Reshaping a minibinder against a bHLH domain-containing protein from Apioideae

A phenylalanine followed by three arginines stands out in a loop of the target, a bHLH domain-containing protein from the plant subfamily Apioideae. After this loop come a valine-rich helix and a strand of mostly nonpolar residues.

The target sequence, possibly one domain of the full protein, is: MKVDEETRGEAYKRSNERLRRKNFADSCSVLQSIVPNLLPKATKERIVSGTIEYIRELEHDISVLEKLKRSISEKLEANSVLFSFGDRGSAVEVRASGGVAFFGIEAEFRRRLVVDIVKVFDKYGVEILAANVAVDEHRRKLVVTVTANVGGGERGKVVIEMIRRDILFV

The starting minibinder, 72 residues long, is: DEERRRAFHRALDRLAEIIERYEERAFRNGGAVLQFQLRMPRDGPLTLRVRIRGDDDDDDDDVYIYRLTPED

Co-folded model of the target and the binder:
């Protein structure tokens, strides 16, 4: 609840009918906070149409990243894969092709782990194309995947190694 | 460039606060699956999408999205 207060309207406190209207209003408020360029007082029709356009943009981005992921997967059988283990039971897997690297990170859950990982990529000026974090509550672990634009050639390989090493000590 | 980097780090601090809240929620719910998707456009705000998956196939995912402005 507290997470959404700045991005949506008031919390509801009454009957089932008010709950239904509140849920819709909360959804519209969330959409207005998320979708770029929506006007503060946009009509419901404008909110919906703007959201559809944004979803299509995101779907296009996902499609581009999925095509890249497929291309990387097809080439990883021919490319070297770096696999490392840290002192805290963490594991880092790196697969790279064409100036793009995929980092698979599994580590014990702790505060700020995701932020510290993102800071490693920022330290080397590397653009994160996509990052996904899944929490495994049963094993108390985080699985973090990062697709990053590291650049090709020898510079890219050096940057990958520096990131891999820094991630092991996060 | 230095000011931009500082603003980025403030956005990362805000990101950490949001992630911690969802982690606490997941612990309370006993096995909720959290997925965070981060988008860092070069000229736009950092965006974080949080997806909470239900325990069975019939439950709808809850999705929350945050725009983390680097200006503060």
């Amino acid at each position: 609840m507290k997470v959404d207060e700045e991005t949506r309207g008031e919390a509801y406190k009454r009957s089932n009918e008010r709950l239904r209207r509140k849920n819709f209003a909360d959804s519209c408020s969330v959409l207005q906070s998320i979708v770029p360029n929506l006007l503060p007082k946009a009509t419901k029709e404008r909110i919906v149409s703007g959201t559809i356009e944004y979803i299509r943009e995101l779907e296009h981005d996902i499609s581009v990243l999925e095509k890249l992921k497929r291309s990387i997967s097809e080439k990883l059988e021919a490319n070297s894969v770096l696999f490392s283990f840290g002192d805290r039971g963490s594991a880092v897997e790196v697969r790279a092709s064409g100036g793009v690297a995929f980092f698979g990170i599994e580590a014990e859950f702790r505060r700020r782990l995701v932020v510290d990982i993102v800071k490693v990529f920022d330290k080397y000026g590397v653009e994160i194309l996509a990052a996904n974090v899944a929490v495994d509550e049963h094993r108390r672990k985080l699985v973090v995947t990062v697709t990053a634009n590291v650049g090709g050639g020898e510079r890219g390989k050096v940057v990958i190694e520096m990131i891999r090493r820094d991630i092991l000590f996060v | 460039d230095e000011e931009r980097r500082r603003a980025f780090h403030r956005a990362l601090d805000r990101l950490a606060e949001i992630i911690e809240r969802y982690e606490e929620r997941a612990f309370r719910n006993g096995g909720a699956v959290l997925q965070f998707q981060l988008r860092m456009p070069r000229d736009g705000p950092l965006t974080l999408r949080v997806r909470i998956r239900g325990d069975d196939d019939d439950d709808d995912d809850d999705v929350y999205i945050y725009r983390l402005t680097p200006e503060d």

Every structure and every change in binding described here is computed, and none is measured in the lab. Each step makes one or more swaps in the template, meaning the best design so far, and is compared with it. Swap positions always refer to the binder.

Step 1 swaps F to L at position 8, in the binder's helix, and Q to V at position 35, in its first strand. The model cannot place the starting design reliably on the target, so neither old residue has dependable contacts. Predicted binding is essentially unchanged, and the placement stays uncertain.

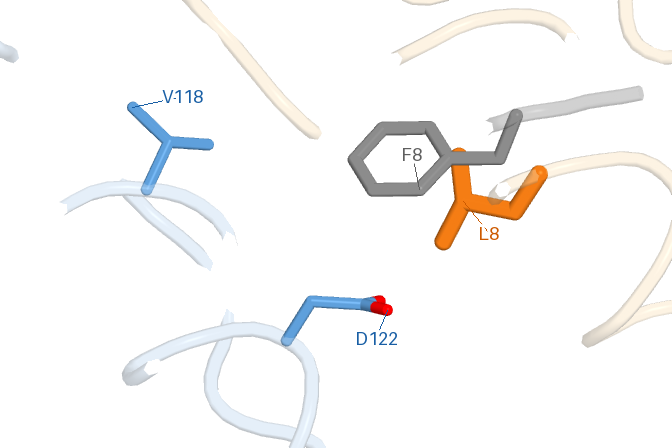
F to L at position 8, with the old side chain in gray, the new one in orange, and target V118 and D122 in blue. In every panel, a dashed line is a polar contact in that particular model; some don't hold up in repeat predictions, and the text doesn't count them.

Step 2 combines F to S at position 8 and D to E at position 13 in the helix, R to V at position 39 in the first strand, and R to A at position 42 in a loop. None of the old residues has a known partner. The modelled interface holds level and remains ill defined, despite the removal of three large side chains.

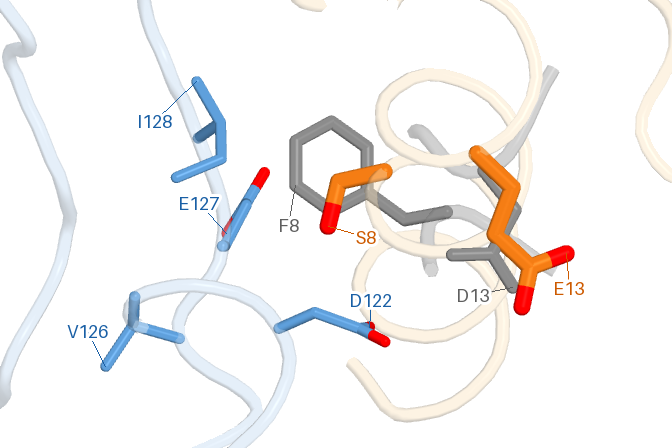
F to S at position 8 and D to E at position 13, with target D122, V126, E127 and I128.

Step 3 trims a methyl group from the third strand by swapping I to V at position 65, whose contacts are also unknown. By the model, the design is about as likely to bind as before.

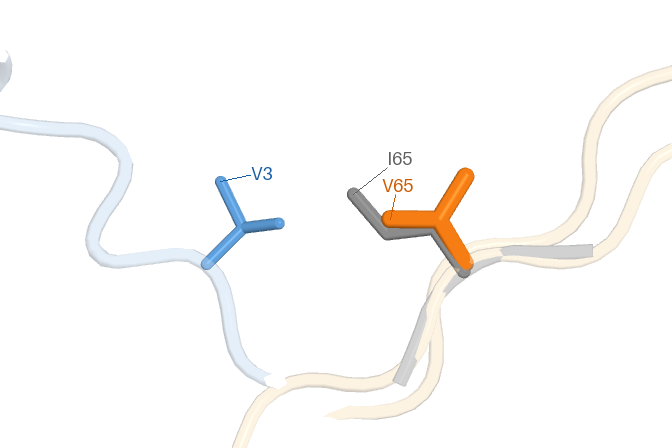
I to V at position 65, with target V3.

In step 4, R to W at position 21 in the helix accompanies Y to F at position 66 in the third strand. Neither old residue can be assigned a contact. Predicted binding stays much the same, and the more hydrophobic binder still finds no settled position.

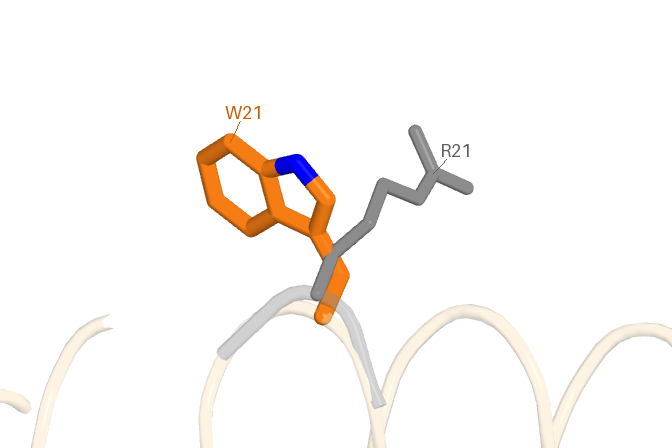
R to W at position 21, with no target residue near enough to draw.

Step 5 swaps E to Q at position 20, neutralizing a helix glutamate with no established partner. This makes no appreciable difference to predicted binding. With the binder still unplaced, the result says little about the value of that charge.

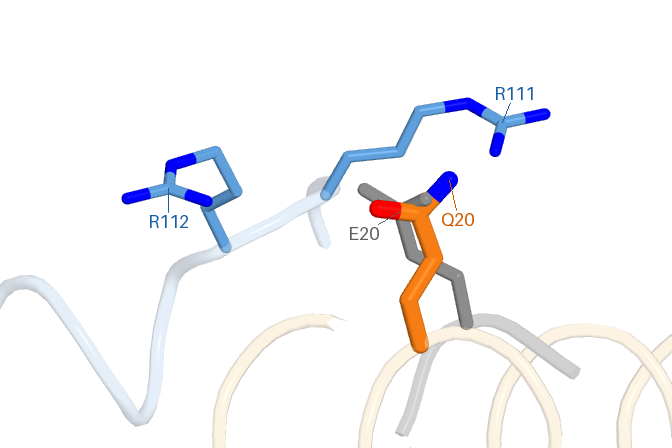
E to Q at position 20, with target R111 and R112.

Step 6 swaps F to L at position 27 in the helix, F to Y at position 36 and L to D at position 38 in the first strand, and R to K at position 67 in the third. The old contacts are undefined. Predicted binding is reduced, and there is no trustworthy complex to explain why. Aspartate generally suits strands and nonpolar surroundings poorly, which makes it a suspect, but any of the four swaps could contribute.

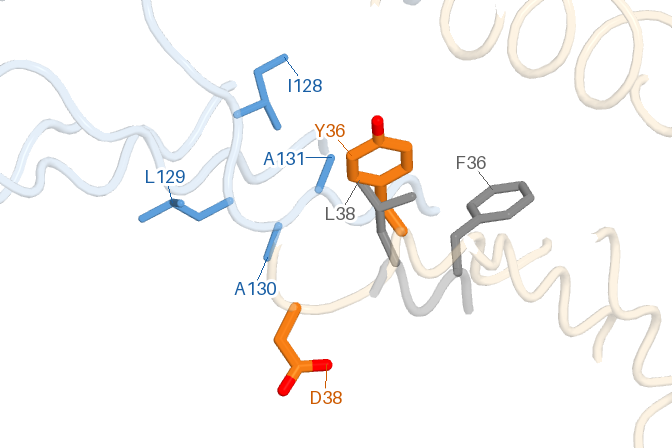
F to Y at position 36 and L to D at position 38, with target I128, L129, A130 and A131.

Step 7 brings together F to L at position 8 and R to E at position 21 in the helix, R to Y at position 42 in a loop, and R to H at position 67 in the third strand, all without known partners. Predicted binding is about the same. The markedly more negative binder also fails to dock convincingly.

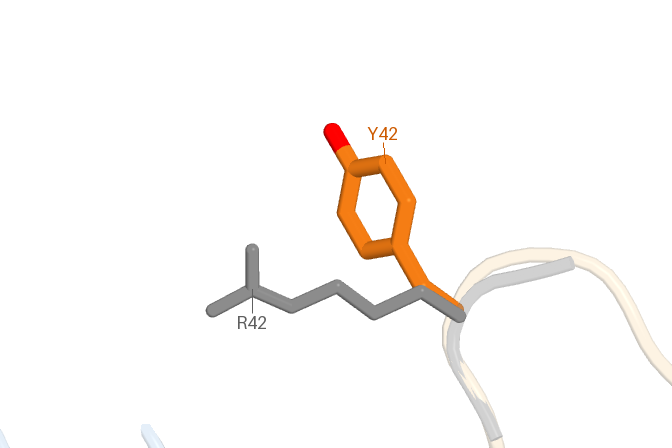
R to Y at position 42, with no target residue in drawing range.

Step 8 swaps Y to V at position 22 in the helix and G to Y at position 31 in the following loop, where the original contacts are again uncertain. The modelled interface neither improves nor deteriorates, and the starting design remains the template.

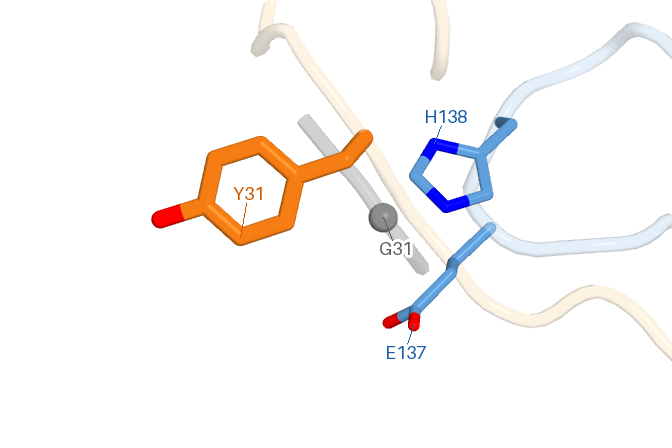
G to Y at position 31, with target E137 and H138.

Step 9 changes two helix residues with no assignable contacts, H to Q at position 9 and F to A at position 27. The modelled interface improves, and this design becomes the template. The binder now has a definite position, with its first strand paired against the target strand and its helix near target R111 and R112. Binder Q9 only grazes target R112 and K119, and binder A27 has no lasting contact, so their own interactions do not explain the gain. Removing the bulky ring may relieve crowding, although the two swaps cannot be separated.

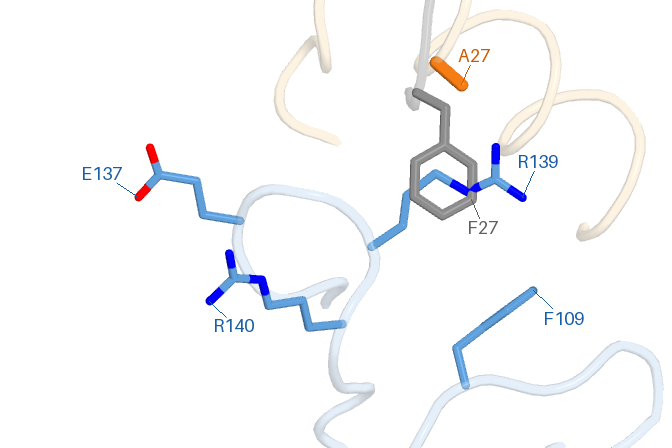
F to A at position 27, with target F109, E137, R139 and R140.

Step 10 swaps A to L at position 32, a loop residue that does not consistently touch the target. The design is less likely to bind, by the model, and its placement becomes uncertain again. The larger side chain may disturb the turn between helix and strand, though no contact shows this.

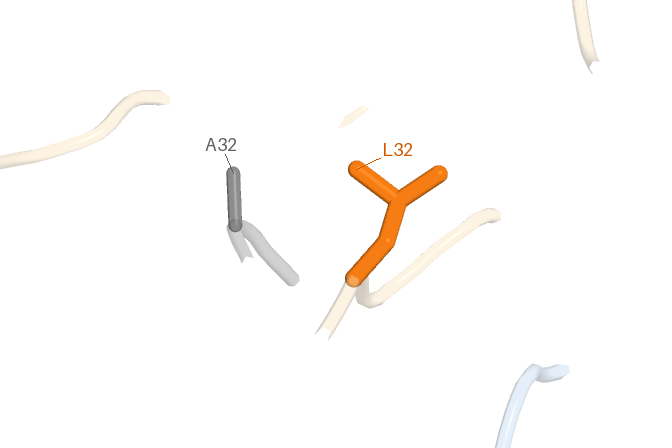
A to L at position 32, with no target residue close enough to show.

Step 11 pairs E to A at position 24, a helix residue without a steady partner, with F to M at position 36, a strand residue that rests against target V133 and shares a backbone hydrogen bond with it. Predicted binding is effectively unchanged, so neither swap is kept. Methionine preserves both interactions, and the alanine stays disengaged. Strand pairing uses main-chain atoms, which probably lets another nonpolar side chain serve here.

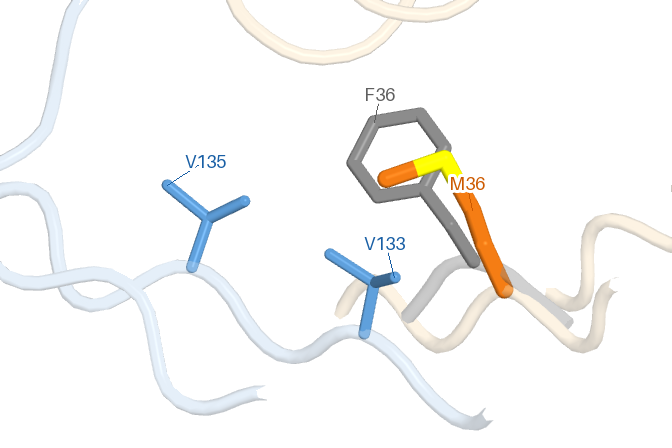
F to M at position 36, with target V133 and V135.

Step 12 swaps A to S at position 16 and E to S at position 20 in the helix, plus Q to R at position 37 and R to K at position 39 in the first strand. In the template, binder A16 lies against target R112, binder E20 forms a salt bridge with target R111, and binder Q37 hydrogen-bonds to target N132. Binder R39 has no regular contact. The modelled interface deteriorates, and the binder loses its defined position. Giving up the salt bridge or the hydrogen bond is a plausible cause, but neither is tested alone.

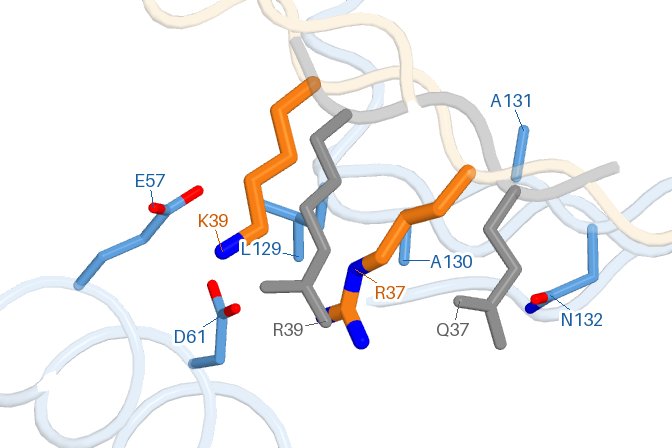
Q to R at position 37 and R to K at position 39, with target E57, D61 and L129 through N132.

Step 13 swaps A to L at position 16, E to D at position 20, F to M at position 36 and M to L at position 40. The first three old residues touch target R112, R111 and V133, respectively, while binder M40, in the loop after the first strand, leans on target V118 and I128. Predicted binding is greatly improved, and all four swaps enter the template.

Binder L16 now reaches target V115 as well as R112, and binder D20 keeps the salt bridge. Binder M36 adds packing against target V114, while binder L40 adds a backbone hydrogen bond to target I128. Elsewhere, binder R5, F8 and L15 gain contacts with target D122, V118 and V114, respectively, as binder D13 and I19 let go of target R112 and V114. Fuller coverage of the valines and longer backbone pairing probably help, but no single swap can take the credit.

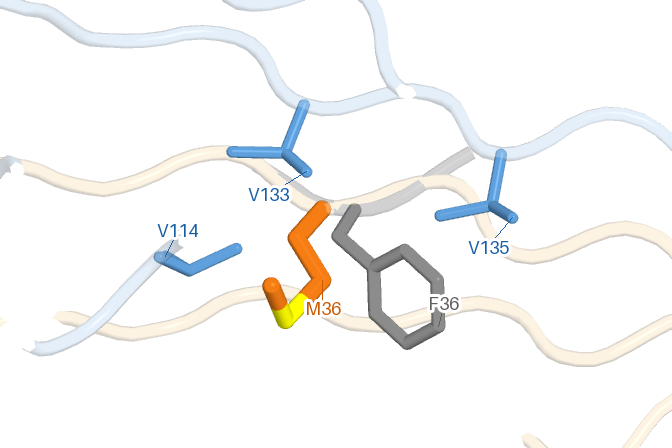
F to M at position 36, with target V114, V133 and V135.

Step 14 swaps P to L at position 41, where the loop proline brushes target E127 and I128. By the model, binding becomes less likely, and the swap is dropped. The leucine settles against target L129, but binder L40 loses target V118, binder I19 loses target F109, and the salt bridge from binder R5 to target D122 disappears. Proline restricts the backbone, and that stiffness may be worth more here than the added packing.

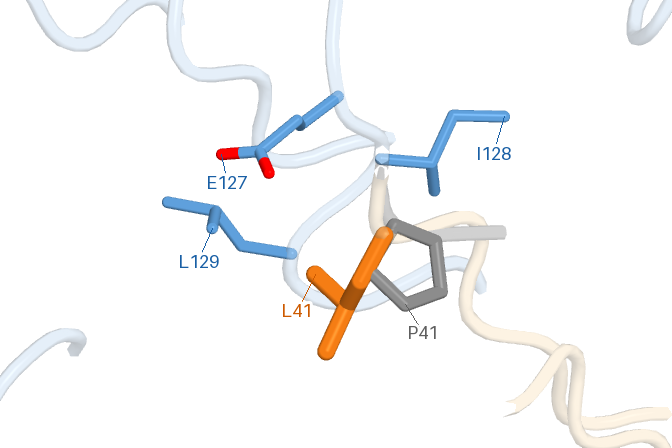
P to L at position 41, with target E127, I128 and L129.

Step 15 makes two helix swaps, L to I at position 15 and Y to N at position 22. Binder L15 sits against target V114 and V115. Binder Y22 touches target F109, V135 and R139 and hydrogen-bonds to the backbone of target D136. Predicted binding is reduced, leaving the template as it is. Isoleucine retains the valine contacts, whereas asparagine only skims target E137, and binder E23 comes close to that same negative charge. Losing the tyrosine's broad contact seems the likelier cause, although isoleucine's weaker preference for helices could contribute.

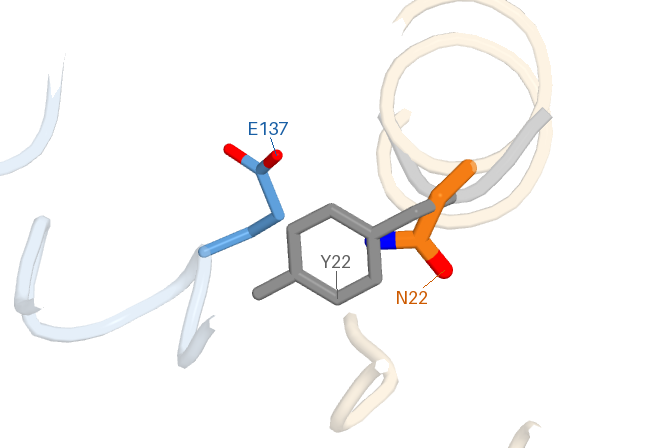
Y to N at position 22, with target E137.

Step 16 swaps D to A at position 20, removing the helix aspartate's salt bridge to target R111. Predicted binding hardly moves, and the template keeps its aspartate. Alanine makes only faint contact with the arginine, but binder E23 takes over the salt bridge and binder I19 regains target V114. A neighbouring acid can apparently compensate for the missing charge.

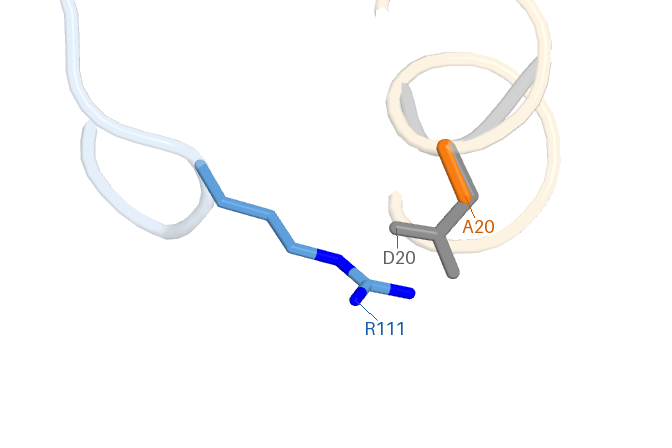
D to A at position 20, with target R111.

Step 17 swaps L to F at position 38, where the strand leucine touches target A131 and shares a backbone hydrogen bond with it. The modelled interface improves, and the swap is carried forward. Phenylalanine keeps those interactions and also reaches target V114, V118 and I128. The helix contacts shift too: binder L12 meets target D122 and binder L16 meets target V118 and K119, while binder R5 and F8 release that region. The larger ring probably fills the nonpolar space between the target's helix and strand more fully. Since the salt bridge from binder R5 is lost here as well, its loss alone is unlikely to explain step 14.

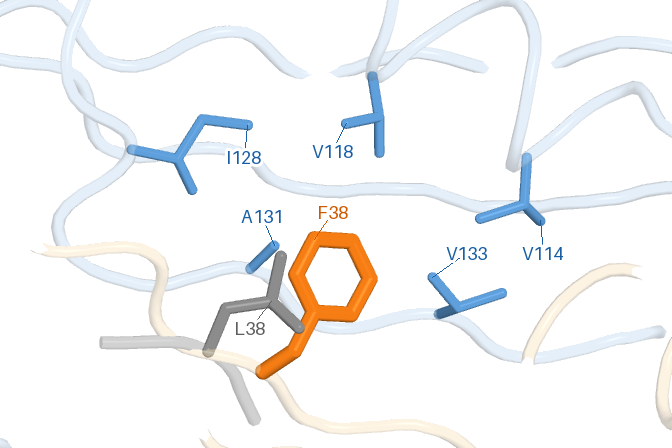
L to F at position 38, with target V114, V118, I128, A131 and V133.

This design is the best overall, with predicted binding far above that of the start and an interface the model is confident about. It carries Q9 and A27 from step 9, L16, D20, M36 and L40 from step 13, and F38 from step 17.

Its sequence is: DEERRRAFQRALDRLLEIIDRYEERAARNGGAVLQMQFRLPRDGPLTLRVRIRGDDDDDDDDVYIYRLTPED

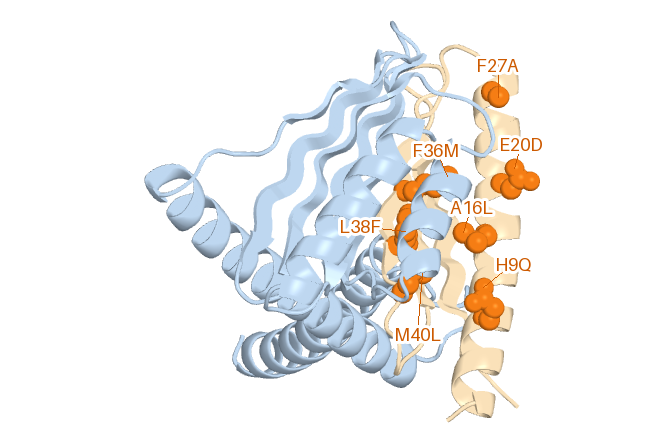
The whole final complex, with the target in pale blue, the binder in pale orange, and side chains that differ from the start as orange spheres.

The predictions favor a binder that pairs with the target's strand while covering the helix beside it. Binder positions 34, 36, 38 and 40 make backbone hydrogen bonds to target V135, V133, A131 and I128, respectively, and carry nonpolar side chains. Phenylalanine at 38 has the clearest individual support, while either methionine or phenylalanine appears acceptable at 36. Between them, binder Q37 offers a polar partner to target N132.

On the binder helix, the model favors aliphatic residues at 16 and 19, covering target V114, V115 and V118. Acidic residues at 20, 23 and 24 face target R111 and R112, with binder E23 also hydrogen-bonding to the backbone at the start of the target helix. The acid at 20 seems dispensable when its neighbours remain. The predictions also support keeping alanine at 32 and proline at 41, where leucine is unfavorable. More tentatively, because the evidence comes from combined swaps, they argue against a bulky residue at 27, a charge at 38, a small polar replacement for the tyrosine at 22, and giving up the polar partners at 20 and 37 together.